Researcher: An exposed tryptophan sits just ahead of the active-site cysteines of our target, a thioredoxin from a Berkelbacteria bacterium. The binder is an antibody Fv.

Target: MSHVTSVTDAEFSTKVLEASKTKPVVVDFWAEWCGPCVAMAPTLEAVSAQFSDQVSFYKHNVDEQPLSPQQYSVMSIPTLIFFKNGLPASQLVGLVEKETLIKQVEQLIG

Starting binder: VH: EVQLVESGGGLVKPGGSLRLSCAASGYIDPTAPVHWVRQAPGKGLEWIGYIGQDGGLLHYNEKFKTRFTISVDKAKNSAYLQMNSLRAEDTAVYYCTRARKGKLHSAYWGQGTLVTVSS VL: DIQMTQSPSSLSASVGDRVTITCRASEDILGFFAWYQQKPGKVPKLLIYDADTLETGVPSRFSGTGSGTDYTLTISSLQPEDVATYFCQQVFDPPLTFGQGTKLEIK

A model of the two together, with the target as the first chain:
Amino acid sequence: MSHVTSVTDAEFSTKVLEASKTKPVVVDFWAEWCGPCVAMAPTLEAVSAQFSDQVSFYKHNVDEQPLSPQQYSVMSIPTLIFFKNGLPASQLVGLVEKETLIKQVEQLIG
Amino acid sequence: EVQLVESGGGLVKPGGSLRLSCAASGYIDPTAPVHWVRQAPGKGLEWIGYIGQDGGLLHYNEKFKTRFTISVDKAKNSAYLQMNSLRAEDTAVYYCTRARKGKLHSAYWGQGTLVTVSS
Amino acid sequence: DIQMTQSPSSLSASVGDRVTITCRASEDILGFFAWYQQKPGKVPKLLIYDADTLETGVPSRFSGTGSGTDYTLTISSLQPEDVATYFCQQVFDPPLTFGQGTKLEIK
Repeated sequence: MSHVTSVTDAEFSTKVLEASKTKPVVVDFWAEWCGPCVAMAPTLEAVSAQFSDQVSFYKHNVDEQPLSPQQYSVMSIPTLIFFKNGLPASQLVGLVEKETLIKQVEQLIG
Repeated sequence: EVQLVESGGGLVKPGGSLRLSCAASGYIDPTAPVHWVRQAPGKGLEWIGYIGQDGGLLHYNEKFKTRFTISVDKAKNSAYLQMNSLRAEDTAVYYCTRARKGKLHSAYWGQGTLVTVSS
Repeated sequence: DIQMTQSPSSLSASVGDRVTITCRASEDILGFFAWYQQKPGKVPKLLIYDADTLETGVPSRFSGTGSGTDYTLTISSLQPEDVATYFCQQVFDPPLTFGQGTKLEIK
């Protein structure tokens, strides 16, 4: 099944910020109309499955849930924001290759 | 009924500036972005850029990025195209367009406003 | 940038003819694709979105097919009111490029 589940603006503090204090969290900011977002989905799913014990992965629909993208200055999509210790630690903007995503996730873990 | 009305076109000399407006009436999903598209006389369609209704998610065709600025005023249900350093090749009809929710294609088109850049 | 190449650039056909217009993307656009019709002196109008979905109010003689890089617009039986320039557009990745257009005339 999918290891990348949806997160809403209402859930963001709990599932992303607070949860990242014990287990790092990656959030994929996306929209249905975004071609590169759709193209990246298989890569994100594969990486999320590989690291599911160590990192939690969410997707956040910017059309349905506009507050978190605004708060974190998401200006283009796809954007992946990496959260650790209740704070954004890094980000990747645009369509990324699997190897780049894995490297960033490994850095997030420490 | 959805209507988009562009305004602000006219004759301007090279190097000049114009600000185009796009007013919307009727219901359009607030998550749908606004596009600007132009068509030179007798030529094809050229995409300029889009902006989301909250001012985020902004993309330009790199051809225009240094001279054109897209903005929105959500309270007035309006979008704007600021054009600076205009050149003769910018002569065109300028359209604003809108998609439907979850889509990016141009479902709604205004009637366009003509910009003529000539000395 | 993704280039969209339409073929043919222009064409003349008789009323009742089957007309086919093609559009090729320079890379896979995953069906993020639309066709527009612009009648002489009018503004463009959406005909088909998502490669094969007919816009409301568009006559059923129009259809779209395609995937990947190759997309086709078909008019099953050309009518006089179909005189127009037809444009394709990819909506996969900015810049959201249009094809150069195909001008369709009646013989």

Modeller: That is W33, which touches heavy-chain Y50, L57 and L104, while the light chain meets the helix carrying G35 to A39. All structures and binding changes here are computed, not measured. Numbering is sequential along each chain, and residues given without a chain belong to the target.

Researcher: How does heavy-chain G52->R + G56->F, in CDR-H2, affect the favourability of binding?

Modeller: It is predicted to go up. Neither glycine makes steady contact. The arginine forms a salt bridge with D63 and a hydrogen bond to the V62 backbone, while the phenylalanine rests against P69, Q70 and V74. Either or both could explain the gain. This variant becomes the parent sequence.

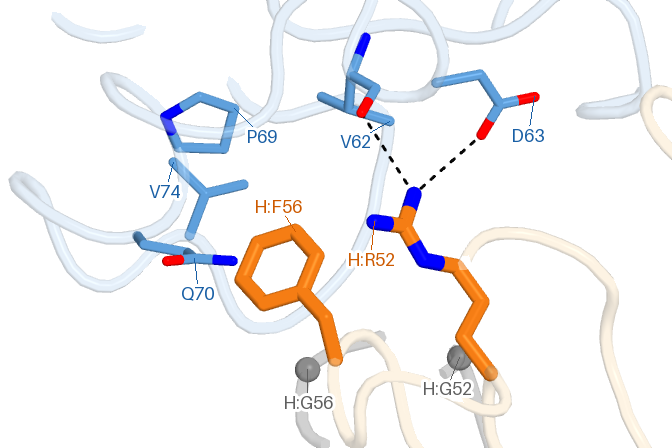
Heavy-chain G52->R + G56->F beside V62, D63, P69, Q70 and V74, with old side chains gray, new ones orange and target residues blue. Each close-up shows one of several predicted models, with close polar atoms joined by dashes; some don't hold up in repeat predictions, and the text doesn't count them.

Researcher: Does heavy-chain F56->N hold onto the target as well as the parent sequence?

Modeller: No, it is predicted to hold less well. Asparagine only grazes Q70, giving up P69 and V74. That largely nonpolar patch seems to need a bigger, greasier partner. The phenylalanine stays.

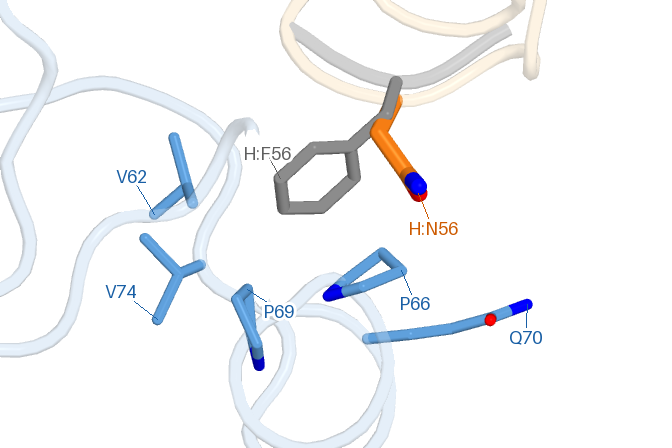
Heavy-chain F56->N near P69, Q70 and V74.

Researcher: What would you anticipate from heavy-chain F56->G + light-chain F92->V?

Modeller: A steep predicted decline, so neither is kept. Light-chain F92, in CDR-L3, covers G35, P36 and A39 and makes a backbone-to-backbone hydrogen bond with G35. With both rings gone, the variant has no reliable placement, and the blame cannot be divided.

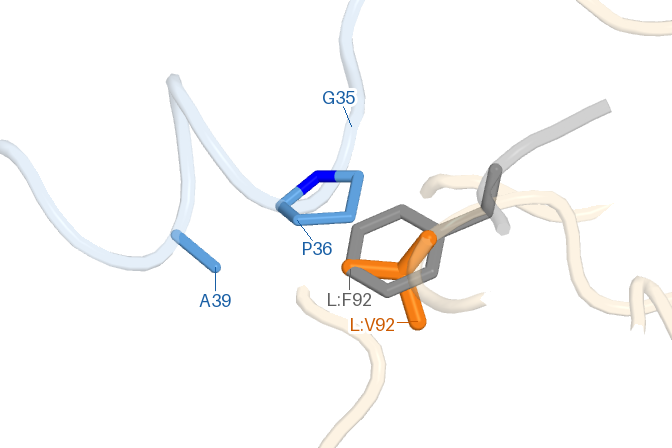
Light-chain F92->V near G35, P36 and A39.

Researcher: Heavy-chain G102->D, in CDR-H3: good idea or bad idea?

Modeller: Bad idea by the prediction; binding drops. The glycine just brushes W33 and D63. Aspartate reaches E32 but puts its negative charge close to D63, and repulsion probably outweighs the added contact. The parent sequence stands.

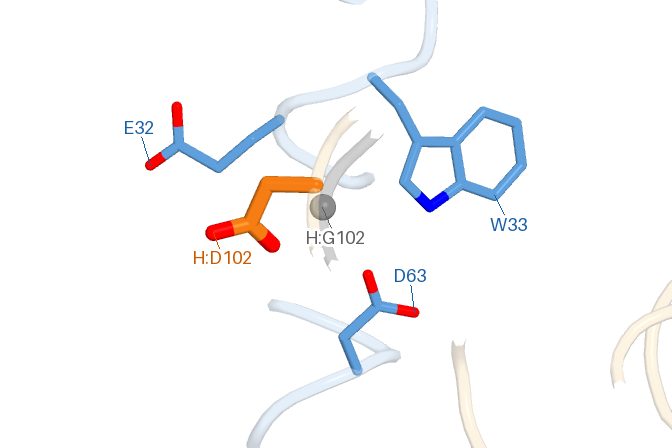
Heavy-chain G102->D beside E32, W33 and D63.

Researcher: Would heavy-chain L57->R + light-chain L30->H count as affinity-maturing?

Modeller: No, it erodes predicted affinity badly and is dropped. The CDR-H2 leucine lies against W33, M75, S76 and I77, whereas arginine keeps only W33. Nearby, heavy-chain Y50 loses W33, heavy-chain R52 its bond to V62, and heavy-chain F56 its contact with V74. The CDR-L1 histidine still touches A39, as leucine does. I suspect a long, charged side chain unsettles CDR-H2 on this mostly hydrophobic surface, though the changes are not separated.

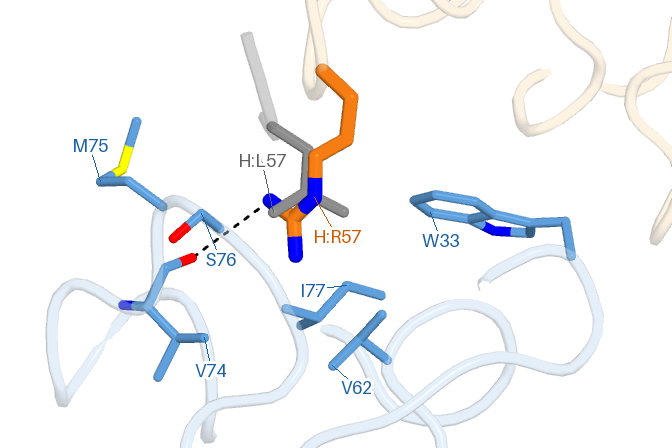
Heavy-chain L57->R near W33, M75, S76 and I77.

Researcher: Could heavy-chain G102->K + light-chain G31->D weaken the interaction?

Modeller: Unlikely; it is predicted to strengthen it. Where glycine hardly reaches the target, lysine lies along E32 and forms salt bridges with E32 and E64. Light-chain position 31, in CDR-L1, has no lasting contact before or after. Charge pairing is the likelier explanation, but the aspartate could contribute indirectly. Both enter the parent sequence.

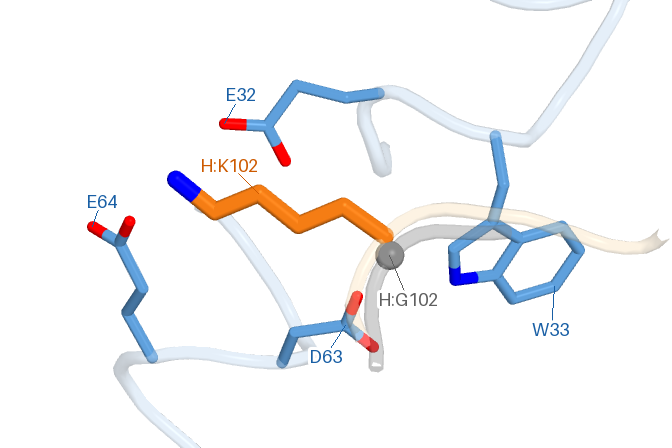
Heavy-chain G102->K among E32, W33, D63 and E64.

Researcher: What does heavy-chain F56->G + K102->G do to the favourability of binding?

Modeller: It falls sharply in the prediction. The ring's contacts, now V62, P69 and V74, disappear along with the lysine's salt bridges. Heavy-chain L58 gains a backbone hydrogen bond with M75, apparently too little to compensate. The parent sequence is unchanged.

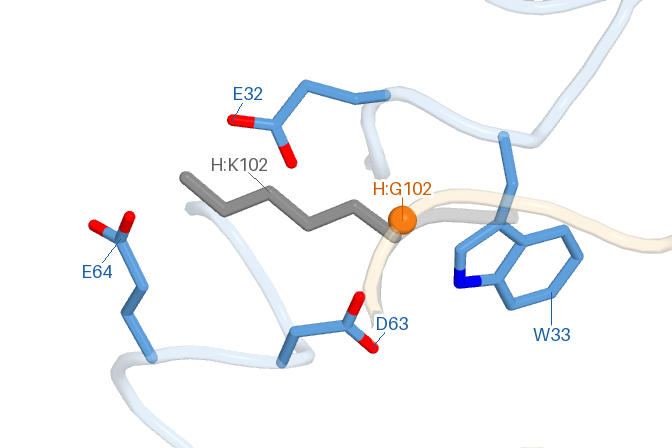
Heavy-chain K102->G near E32, W33, D63 and E64.

Researcher: Does heavy-chain L104->E + light-chain L30->S still hold on as well?

Modeller: No, its predicted hold is far weaker, and it is discarded. The CDR-H3 leucine normally touches W33 and the CDR-L1 leucine A39; without them, the binding position becomes uncertain. A carboxylate against tryptophan, near an acidic loop, is plausibly costly, but serine's smaller, polar side chain may hurt too.

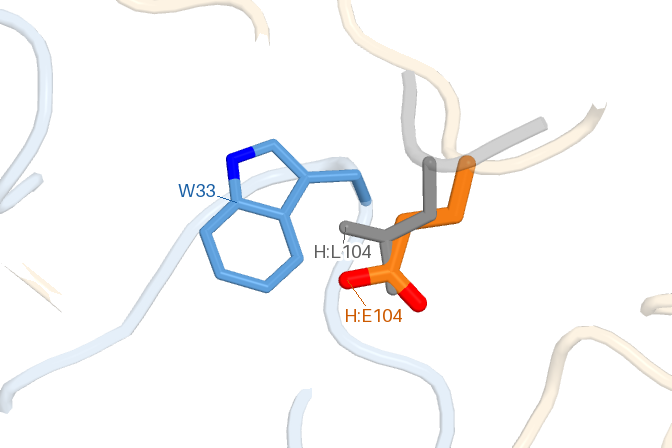
Heavy-chain L104->E beside W33.

Researcher: What outcome would you expect from light-chain F32->I?

Modeller: A large computed decline. This CDR-L1 phenylalanine spans W33, C34, G35 and V38, while isoleucine merely skims G35. Being hydrophobic is apparently not enough without the ring's reach and flat face. We keep phenylalanine.

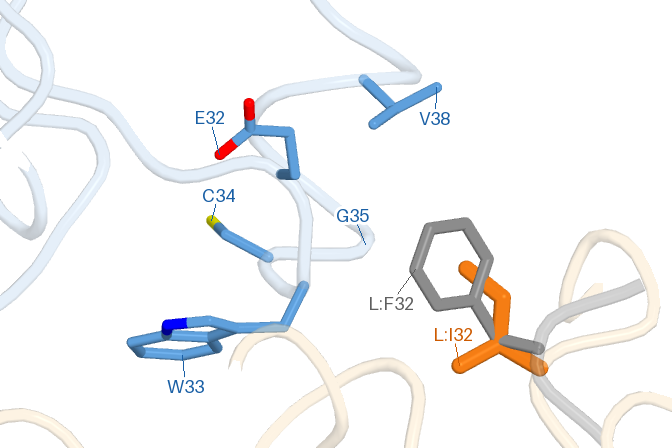
Light-chain F32->I near W33, C34, G35 and V38.

Researcher: Is heavy-chain K102->R a good or bad idea for binding?

Modeller: Neither, really; predicted binding holds steady. Arginine retains the contact with E32 and the salt bridge to E64, though not the one to E32. Positive charge seems to matter more than the exact pairing. Lysine remains.

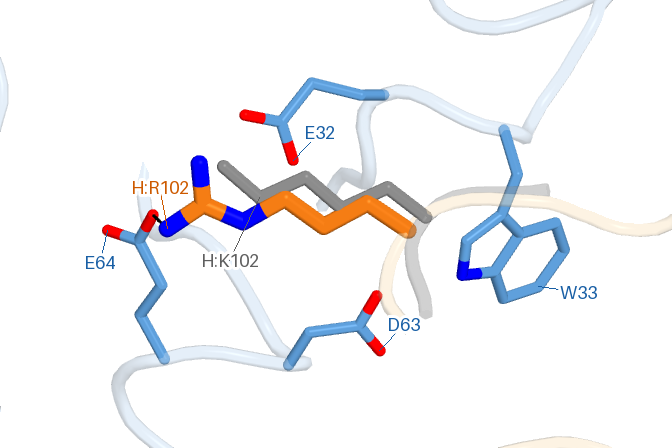
Heavy-chain K102->R beside E32, D63 and E64.

Researcher: Does heavy-chain F56->T + light-chain F92->Y mature affinity?

Modeller: No, modelled affinity falls a long way, so neither is adopted. Threonine makes no sustained contact with the patch around P69. Tyrosine preserves the backbone hydrogen bond and the contacts with G35 and P36, but loses A39. More contact vanishes on the heavy-chain side, so this says little about tyrosine alone.

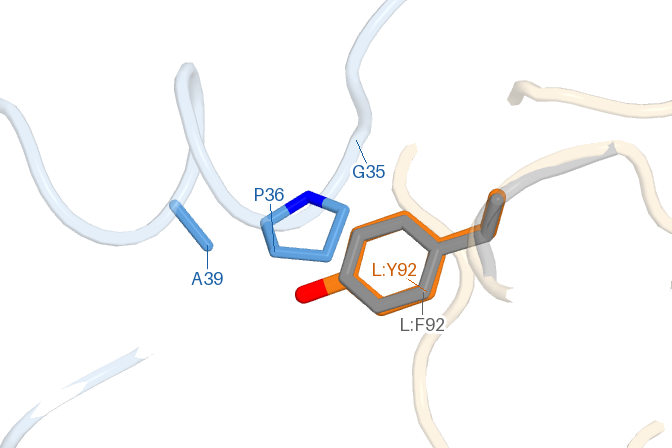
Light-chain F92->Y near G35, P36 and A39.

Researcher: Might heavy-chain K102->Y + light-chain F92->T weaken the interaction?

Modeller: Yes, severely, according to the prediction, and no dependable arrangement of the complex emerges. Tyrosine lacks the charge to pair with E32 and E64, and threonine has much less surface to lay over P36 and A39. Either could be responsible, and both are set aside.

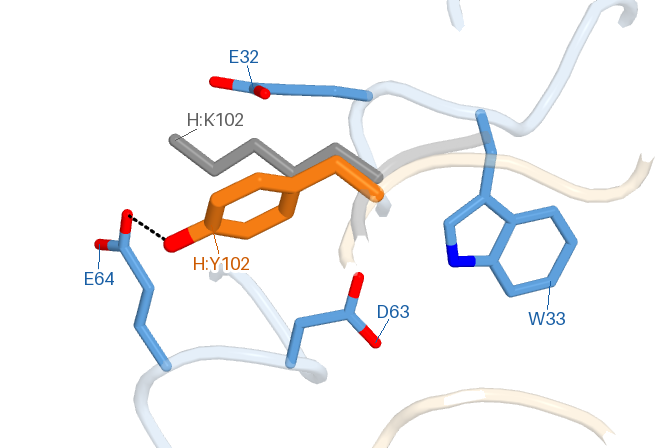
Heavy-chain K102->Y near E32, D63 and E64.

Researcher: How does binding favourability respond to heavy-chain F56->L + light-chain V91->I?

Modeller: It is predicted to stay about level. Leucine keeps P69 and picks up Q70 while losing V62 and V74, and heavy-chain L58 again gains the backbone bond to M75. In CDR-L3, isoleucine only glances off W33, like valine. A sizeable aliphatic side chain can seemingly replace the heavy-chain ring, at least in this pairing. We stay with the parent sequence.

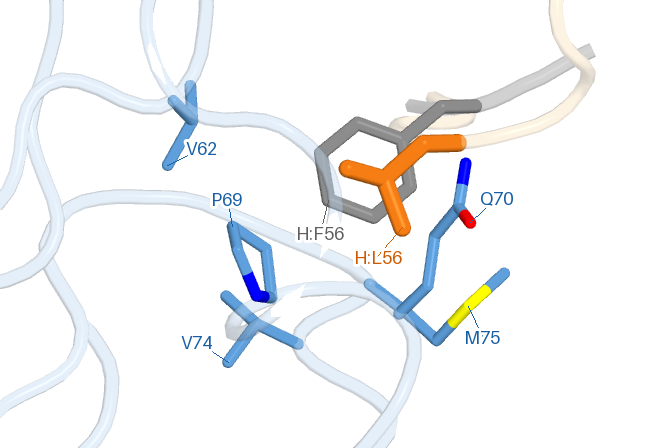
Heavy-chain F56->L near V62, P69, Q70 and V74.

Researcher: Does heavy-chain F56->T + light-chain F92->W keep its grip?

Modeller: No, the predicted grip is much poorer, and the binder's placement is unresolved. Threonine is probably too short for the P69 patch, and tryptophan may be too bulky against G35 and P36, but their effects cannot be told apart. Neither carries forward.

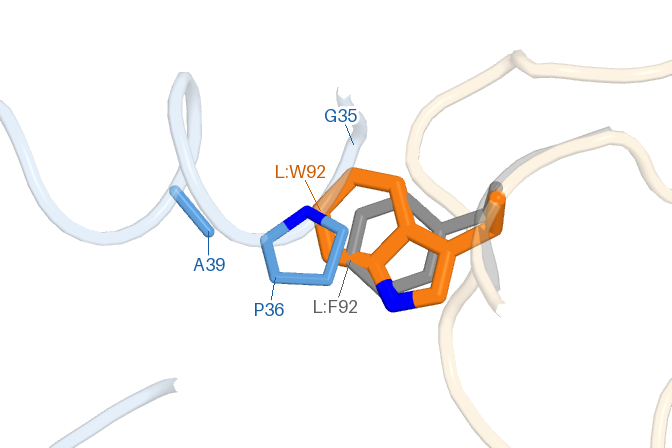
Light-chain F92->W near G35, P36 and A39.

Researcher: What would you anticipate from light-chain F92->I?

Modeller: A major predicted decline, with no trustworthy binding geometry. This change comes alone, so it shows that the position matters in its own right. Although the hydrogen bond to G35 uses the backbone, the phenyl ring's fit over P36 and A39 may be what holds it in place. Phenylalanine is retained.

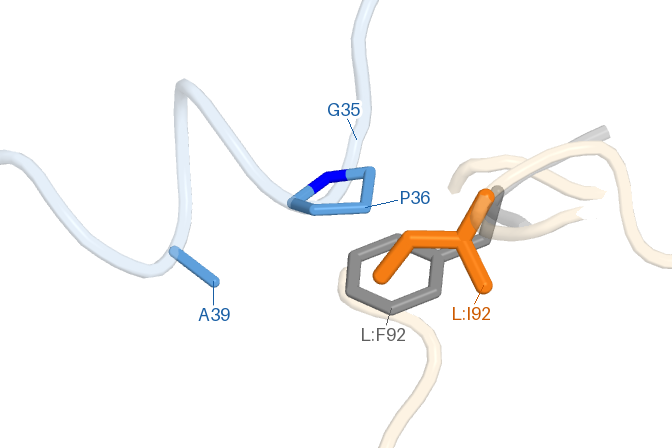
Light-chain F92->I near G35, P36 and A39.

Researcher: Heavy-chain P33->M, in CDR-H1: good idea or bad?

Modeller: Good idea; predicted affinity rises. The proline has no persistent contact, whereas methionine reaches the target's W33. Its flexible, nonpolar side chain probably helps bury the tryptophan. Heavy-chain F56 trades V62 for Q70, and heavy-chain L57 loses S76 and I77, yet the balance is favourable. Methionine joins the parent sequence.

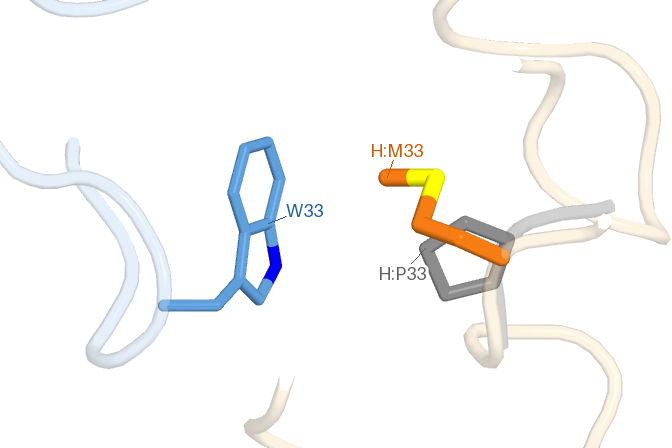
Heavy-chain P33->M beside the target's W33.

Researcher: Which design is best overall?

Modeller: The one carrying heavy-chain P33->M + G52->R + G56->F + G102->K + light-chain G31->D. It is predicted to bind far better than the start, with a confidently modelled interface.

Final binder: VH: EVQLVESGGGLVKPGGSLRLSCAASGYIDPTAMVHWVRQAPGKGLEWIGYIRQDGFLLHYNEKFKTRFTISVDKAKNSAYLQMNSLRAEDTAVYYCTRARKKKLHSAYWGQGTLVTVSS VL: DIQMTQSPSSLSASVGDRVTITCRASEDILDFFAWYQQKPGKVPKLLIYDADTLETGVPSRFSGTGSGTDYTLTISSLQPEDVATYFCQQVFDPPLTFGQGTKLEIK

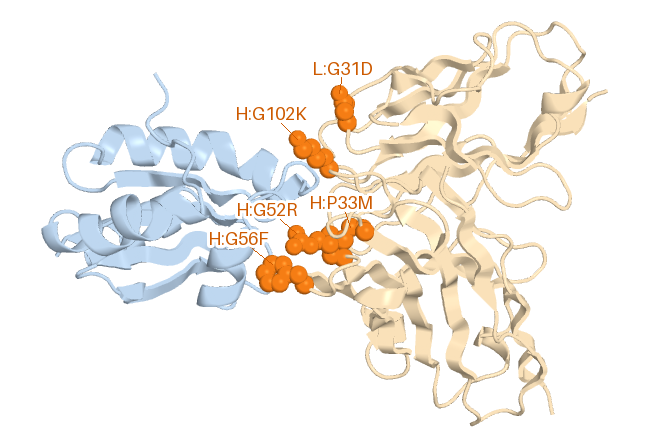
The whole final complex, with the target pale blue, the binder pale orange and side chains that differ from the start as orange spheres.

Researcher: So what does this target want from a binder?

Modeller: The predictions favour nonpolar side chains around W33, supplied by heavy-chain M33, L57 and L104 and light-chain F32. They favour phenylalanine at light-chain 32 and 92, covering the active-site loop and the start of its helix. The patch around P69 suits a large hydrophobic residue at heavy-chain 56, phenylalanine or possibly leucine. The acidic E32, D63 and E64 suit positive partners: arginine at heavy-chain 52 and lysine or arginine at heavy-chain 102, with heavy-chain K101 also pairing with E64.

They disfavour negative charge at heavy-chain 102, small or polar residues at heavy-chain 56, and isoleucine in place of either light-chain ring. Charged replacements for heavy-chain L57 or L104 also look risky, though that evidence comes only from paired changes.